The starting design is a 121-residue nanobody that, in the model, lies against the helices of a bacterial HEPN domain-containing protein. These judgments of binding, like the structures behind them, are computed rather than measured. Numbering is sequential along each chain and follows no antibody scheme.

Target: MLLEEGDYESSVSRTYYAMFYAAEAVLLIKNLSFSSHRGVISAFGEHFIKTDIFPRDLGKEFNRAFEKRQLGDYEYTCVISKEEAREILEKGKDFVVKITEYLKDAKYM

Starting nanobody: QVQLQESGGGLVQAGGSLRLSCAASGRILLVLEMGWYRQAPGKERELVATINLVGRTDYADSVRGRFTIARDNAKNTVYLQMNSLNPEDTAVYYCNAQVFELDTGELYDYWGQGTQVTVSS

A model of the two together, with the target as the first chain:
């Protein structure tokens, strides 16, 4: 997967939303849904990070992507380096993969 | 690359039943919501039914009680059981799925090619 030049903010935004929808999906297993991004992030931390179901790094990267997505939305470029955007993209894919593996294993809990 | 393949359409008399199937295949990480939409000649495409990953469903009022959506997560397949069909149900039925692609980890909507359902009086 290659990060497109000059599209760092869009890549971070797409990555964040992929993570967000994956987190929403896993919260549905616990019959939980929320009307805000912060509600989803907080509930994911409480139910899946604090419980050691997922490593703490996943919670950190979810919050990081949320915050950097907001900077891209309100700052008109240049707050997100190429290297940071690439790292967020890589961690975002890892996040979605780990949630996917959990959902497949837990489908019959 | 992800593909959706519908099957099960055809011609049926009013009051009859059909069962549609749609399988998602390709480089799939995870399928979230799946659903069925339909488009009759001269009309806009409309929602028929959806089902999310945990089995929660939603139905258009016009089909509630007659149609049942179900999915098999292991096969990435969604089904639509259509009972008590009437001529107003005549349309092309399209499968839709929200899919996390394996290579990118990104979420996309995919659509099938459509399958014709024709209900004769």
């Amino acid at each position: 997967m290659l990060l497109e030049e000059g599209d760092y903010e869009s890549s971070v935004s797409r990555t964040y939303y992929a993570m967000f929808y994956a987190a929403e999906a896993v919260l549905l297993i616990k019959n939980l849904s929320f009307s805000s991004h912060r509600g989803v992030i907080s509930a994911f931390g409480e139910h899946f990070i604090k419980t050691d179901i997922f490593p703490r790094d996943l919670g950190k990267e979810f919050n990081r992507a949320f915050e950097k997505r907001q900077l891209g939305d309100y700052e008109y470029t240049c707050v997100i380096s190429k290297e940071e955007a690439r790292e967020i993209l890589e961690k975002g894919k890892d996040f979605v993969v780990k949630i996917t593996e959990y959902l497949k294993d837990a489908k019959y809990m | 690359q992800v593909q959706l393949q519908e099957s099960g359409g055809g011609l049926v008399q009013a009051g009859g039943s059909l069962r549609l199937s749609c399988a998602a295949s390709g480089r799939i990480l995870l399928v979230l919501e799946m659903g069925w939409y339909r488009q009759a000649p001269g009309k806009e495409r409309e929602l028929v039914a959806t089902i999310n990953l945990v089995g929660r469903t939603d139905y258009a009022d016009s089909v509630r009680g007659r149609f049942t959506i179900a999915r098999d997560n292991a096969k990435n397949t969604v089904y639509l059981q259509m009972n008590s069909l009437n001529p107003e149900d005549t349309a092309v039925y399209y499968c839709n799925a929200q899919v996390f692609e394996l290579d990118t980890g990104e979420l996309y909507d995919y659509w099938g090619q459509g399958t014709q359902v024709t209900v004769s009086s």

In CDR1, Leu29 and Leu30 cover the target's Val96, Val97, Thr100 and Leu103. In CDR2, Leu53 also meets target Leu103, Val54 rests against target Leu28 and Ile29, and Arg56 hydrogen-bonds to target Asn31. CDR3 sets Phe100 among the target's Ala18, Tyr21, Ala22 and Val96, makes backbone hydrogen bonds with target Lys93, and pairs Glu106 with target Arg14 in a salt bridge. Each mutant is compared with the incumbent, the best design so far.

## Mutant 1

Val54 to Ala with Gly105 to Leu is predicted to bind worse. Alanine shortens a side chain that touched target Leu28 and Ile29, while leucine adds bulk where glycine grazed target Ala18, Lys93 and Val96. The mutant cannot be placed reliably, so the cause is unclear.

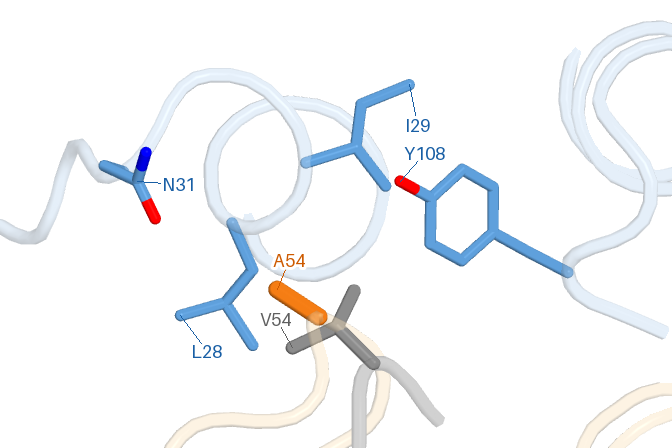
Val54 to Ala near target Leu28 and Ile29, with the old side chain gray, the new one orange and target residues blue. In every panel, a dashed line is a polar contact in that particular model; the description keeps to bonds found in a majority of the models.

## Mutant 2

Combining Val54 to Ala, Asp58 to Asn and Gly105 to Leu gives a predicted loss. Asp58 had no lasting contact with the target, and removing its charge does not rescue the other two mutations. The placement remains uncertain.

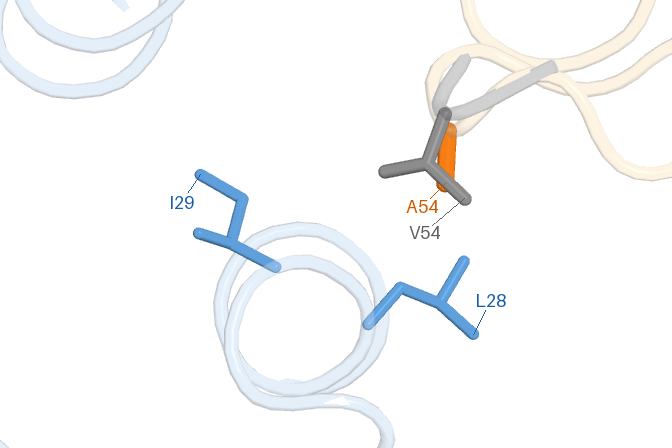
Val54 to Ala, overlaid on the incumbent's pose, beside target Leu28 and Ile29.

## Mutant 3

With Leu29 to Asp and Arg56 to Lys, predicted affinity is far lower. No dependable pose emerges, but a carboxylate probably suits target Val96 and Val97 poorly, and lysine may not reproduce arginine's hydrogen bond to target Asn31.

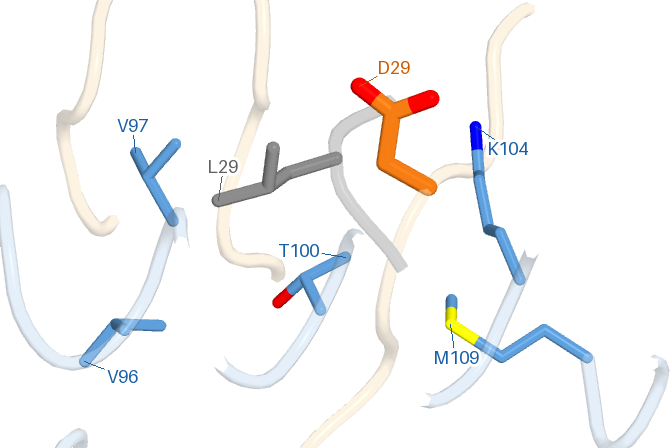
Leu29 to Asp near target Val96, Val97 and Thr100.

## Mutant 4

Val54 to Ile with Thr104 to Ile is inferior by the score. The first enlarges the side chain against target Leu28 and Ile29; the second removes a hydroxyl close to target Met1 and Lys93. Crowding is possible, but the model is too uncertain to show it.

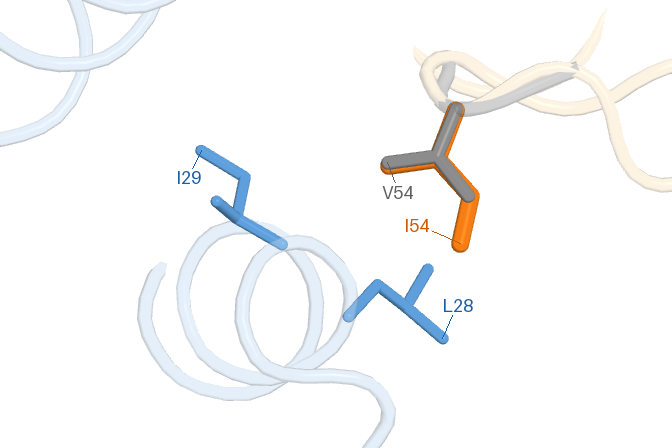
Val54 to Ile, overlaid on the incumbent's pose, beside target Leu28 and Ile29.

## Mutant 5

Leu30 to His, Leu32 to Trp and Glu106 to Asp bring a large predicted loss, with no settled pose. Histidine adds polarity against target Thr100 and Leu103, tryptophan adds bulk near target Tyr21 and Ala25, and aspartate shortens the reach toward target Arg14. Any of these could be responsible.

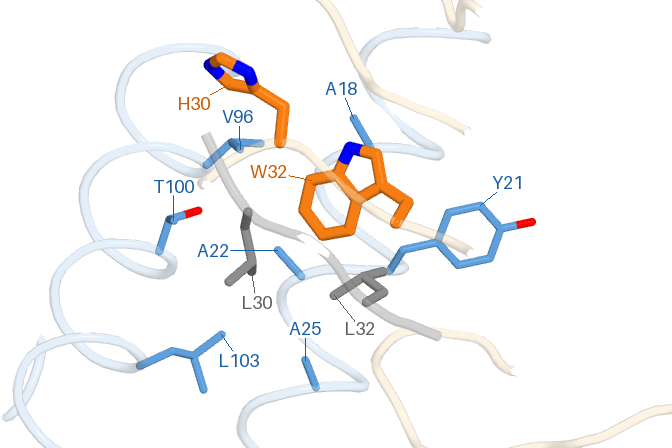
Leu32 to Trp and Leu30 to His near target Tyr21, Ala25, Thr100 and Leu103.

## Mutant 6

Leu53 to Ile with Gly105 to Phe is predicted to bind more weakly. Isoleucine moves a branch in the side chain facing target Leu103, and phenylalanine introduces a rigid ring near target Lys93 and Val96. The ring may fit badly, though no trustworthy pose confirms this.

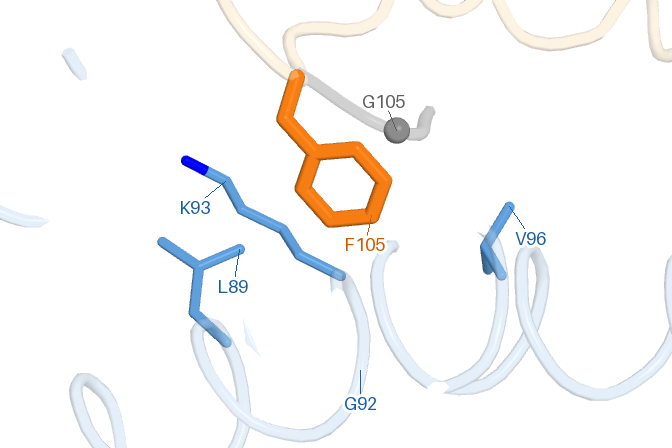
Gly105 to Phe near target Leu89, Lys93 and Val96.

## Mutant 7

Leu29 to Tyr, Phe100 to Leu and Glu106 to Phe are together predicted to bind much worse. They reshape the contact with target Val96, remove the ring beside target Tyr21 and take away the charge paired with target Arg14. The effects cannot be separated, and the pose is unresolved.

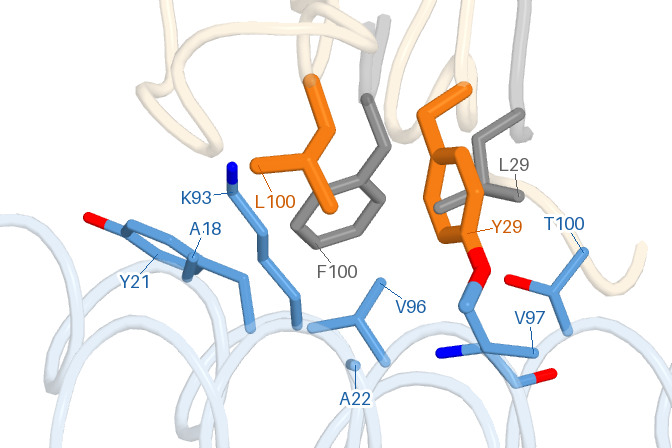
Leu29 to Tyr and Phe100 to Leu near target Ala18, Tyr21, Val96 and Val97.

## Mutant 8

Leu32 to Lys, Val99 to Ile and Gly105 to Leu give a large predicted gain, and this mutant becomes the incumbent. Leu32 only brushed the target, whereas Lys32 hydrogen-bonds to target Tyr17, lies along target Tyr21 and makes a backbone hydrogen bond with it. Lysine suits such a site because it combines a hydrocarbon stem with a polar tip. Leu105 nestles among target Thr15, Ala18, Leu89 and Lys93, a surface that glycine hardly used. Position 99 makes no persistent contact before or after.

The nanobody also shifts. Its Leu30 gains target Tyr21 and Val96, and its Leu53 gains Tyr21, while its Leu29 leaves Val97 and its Phe100 leaves Ala22 and Val96. No mutation can be credited alone: Leu105 also appeared in two losing mutants, so its value may depend on its partners.

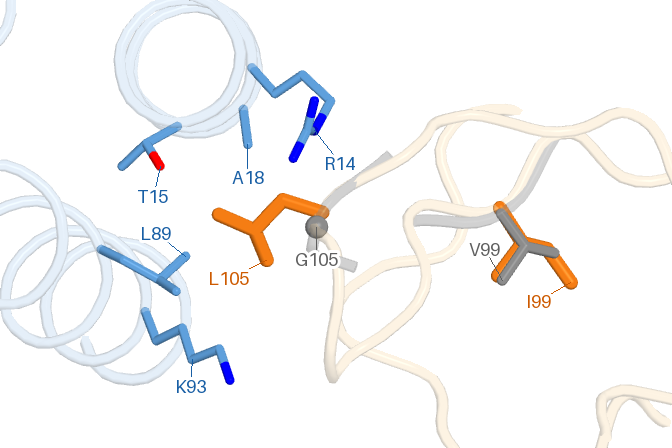
Gly105 to Leu and Val99 to Ile, with the old binder overlaid on the new pose, and target Thr15, Ala18, Leu89 and Lys93.

## Mutant 9

Adding Leu53 to Ile and Val54 to Ala yields a design predicted to bind more tightly, which becomes the incumbent. Ile53 keeps target Tyr21 and Leu103, and Ala54 keeps target Ala25, Leu28 and Ile29. Elsewhere, the binder's Leu30 gains target Ala22. So small a change in contacts does not fully explain the gain, though the loop may seat more comfortably. Both mutations appeared earlier in losing combinations, which suggests that context matters.

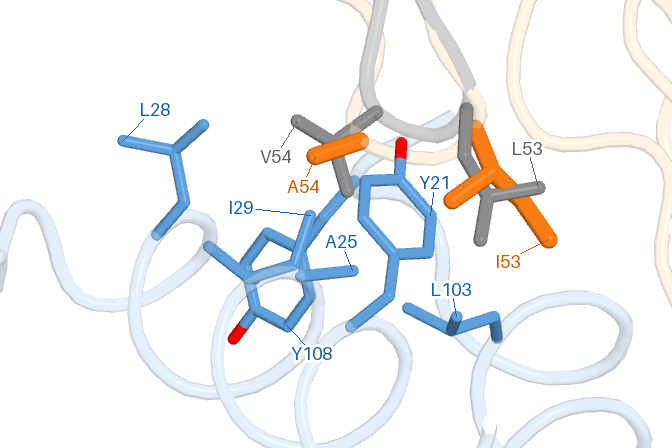
Val54 to Ala and Leu53 to Ile against target Tyr21, Ala25, Leu28, Ile29 and Leu103.

## Mutant 10

Leu30 to Val with Thr104 to Ile is far inferior by the score. Leu30 spanned target Tyr21, Ala22 and Val96, and valine may be too short to do so. Thr104 only skimmed target Arg14, but without a reliable pose its replacement cannot be cleared of blame.

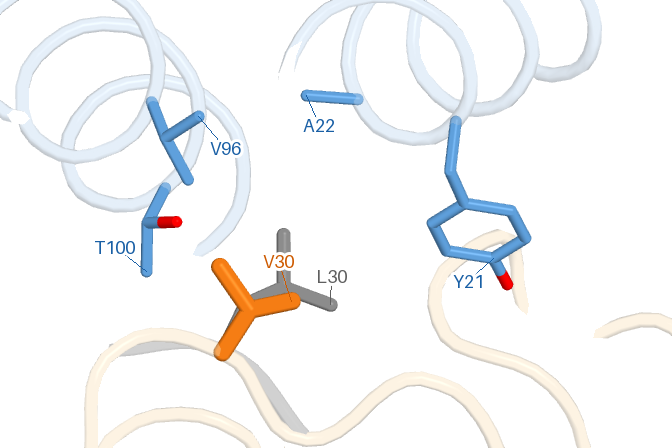
Leu30 to Val, overlaid on the incumbent's pose, near target Tyr21, Ala22 and Val96.

## Mutant 11

Predicted affinity is much lower after Phe100 to Pro and Glu106 to Met. Proline gives up the ring's contacts with target Tyr17, Ala18 and Tyr21. Methionine still touches target Arg14 but cannot form a salt bridge. The pose shifts, and despite some new contacts, the binder's Leu30 loses target Tyr21 and Ala22, and its Lys32 loses the backbone hydrogen bond.

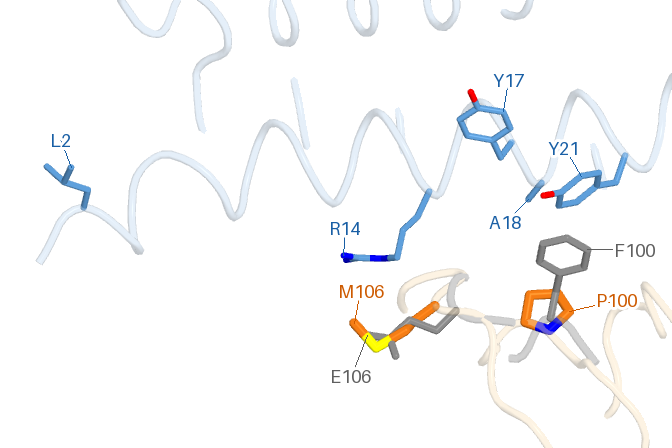
Glu106 to Met and Phe100 to Pro near target Arg14, Tyr17, Ala18 and Tyr21.

## Mutant 12

Phe100 to Ser with Glu106 to Ile produces a large predicted loss. Small, polar serine finds no steady partner, and isoleucine lies against target Arg14 without pairing its charge. The binder's Leu30, Lys32 and Ile53 also shed contacts, suggesting that the ring, the salt bridge or both help seat the other loops.

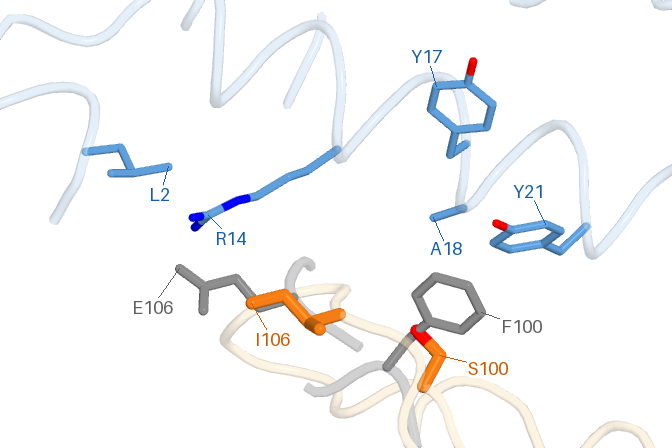
Phe100 to Ser and Glu106 to Ile near target Arg14, Tyr17, Ala18 and Tyr21.

## Mutant 13

Ala54 to Pro with Glu106 to Gln is predicted to bind far more weakly. The nanobody adopts a different pose, with Pro54 against target Phe34 and Ser35 instead of Ala25, Leu28 and Ile29. Neutral Gln106 no longer engages target Arg14. Proline's backbone constraint or the missing charge could explain the move.

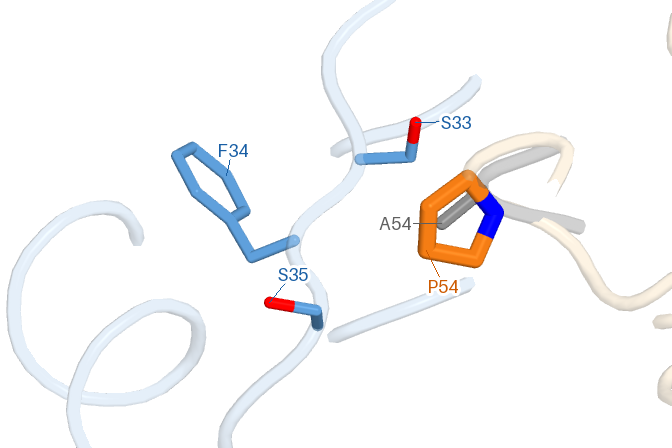
Ala54 to Pro, with the old binder overlaid on the new pose, near target Phe34 and Ser35.

## Mutant 14

Leu30 to Ile with Phe100 to Leu is predicted to bind much worse, although both positions stay hydrophobic. In a shifted pose, Ile30 trades target Tyr21 and Val96 for Ala25, Thr100 and Met109, and the binder's Leu100 retains only target Ala18. Lys32 gains a salt bridge to target Glu24, but both it and Ile53 leave target Tyr21. Shape around that tyrosine appears to matter more than the new charge pair.

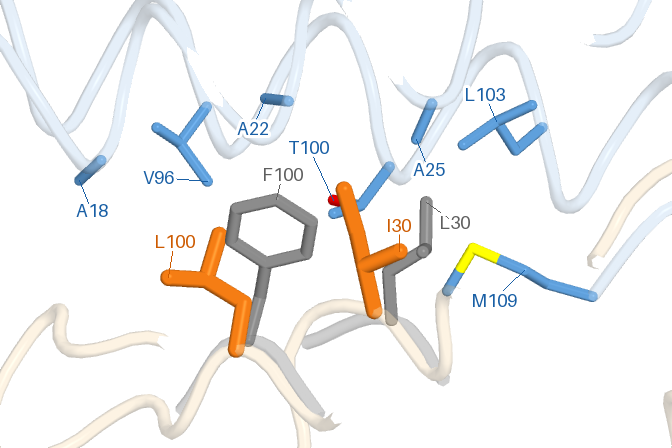
Leu30 to Ile and Phe100 to Leu, with the old binder overlaid on the new pose, near target Ala18, Ala22, Ala25 and Thr100.

## Mutant 15

Leu29 to Phe, Leu30 to Phe and Arg56 to Ile leave predicted affinity far lower. The rings may crowd the surface around target Val96, and isoleucine cannot supply arginine's hydrogen bonds to target Asn31 and the backbone of target Leu28. No firm pose is available to test either idea.

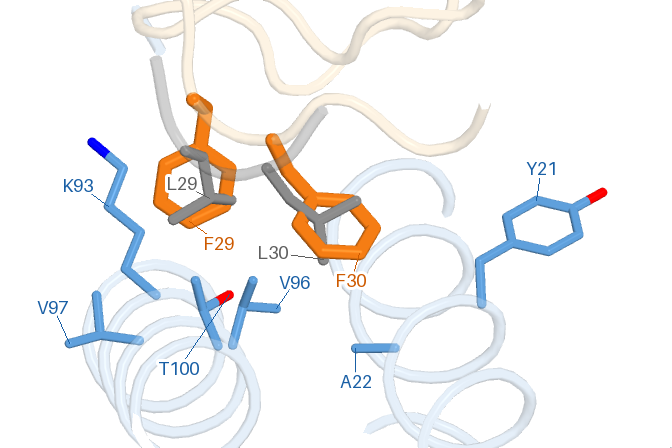
Leu30 to Phe and Leu29 to Phe near target Tyr21, Ala22 and Val96.

## Mutant 16

Asp103 to Pro, Leu105 to Ala and Leu107 to Ile cause a large predicted loss. None of the new residues holds contact with the target. Asp103 and Leu107 were marginal, so losing Leu105's fit against target Thr15, Leu89 and Lys93 is a plausible cause, although proline may also distort CDR3. As the pose shifts, the binder's Leu30 and Lys32 lose contacts with target Tyr21.

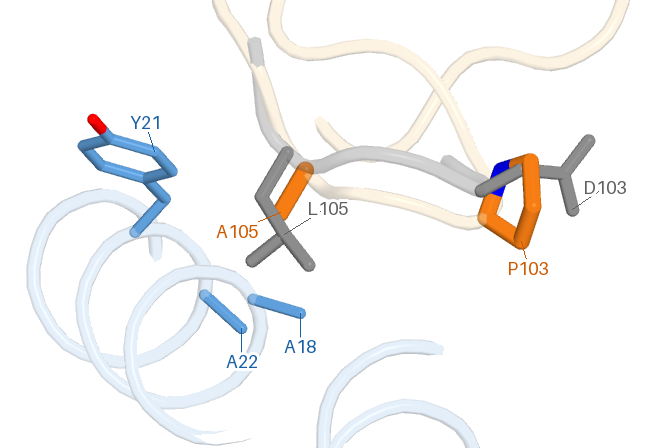
Leu105 to Ala and Asp103 to Pro, with the old binder overlaid on the new pose, near target Ala18, Tyr21 and Ala22.

## The resulting design

Mutant 9 is the best overall, predicted to bind far better than the start, with a confidently modelled interface. It carries Leu32 to Lys, Leu53 to Ile, Val54 to Ala, Val99 to Ile and Gly105 to Leu.

Final nanobody: QVQLQESGGGLVQAGGSLRLSCAASGRILLVKEMGWYRQAPGKERELVATINIAGRTDYADSVRGRFTIARDNAKNTVYLQMNSLNPEDTAVYYCNAQIFELDTLELYDYWGQGTQVTVSS

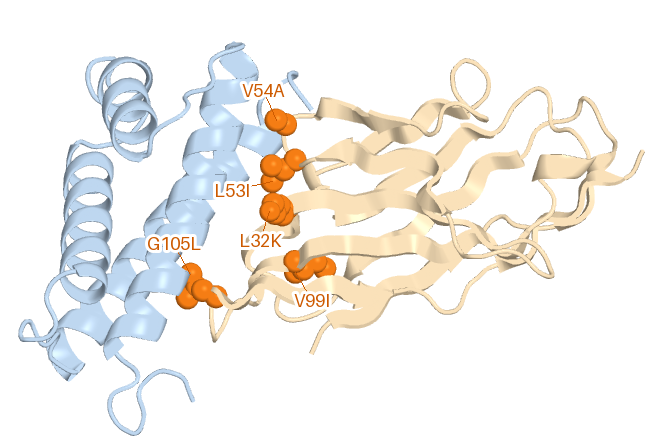
The whole final complex, with the target pale blue, the binder pale orange and the side chains that differ from the start as orange spheres.

The predictions favor a binder that surrounds target Tyr21 using leucine at 30, lysine at 32, isoleucine at 53 and an aromatic ring at 100. Around that center, they favor leucine at 29 against target Val96, a small alanine at 54 beside target Leu28 and Ile29, and leucine at 105 against target Thr15, Leu89 and Lys93. Polar links complete the site: the binder's Lys32 to target Tyr17, Arg56 to target Asn31, and Glu106 to target Arg14.

The predictions disfavor replacing the binder's leucines at 29 and 30, even with other hydrophobic residues, removing the ring at 100, shortening or neutralizing Glu106, and introducing proline at the loop positions tried. Because every mutant changes several residues, these preferences are inferences from combinations.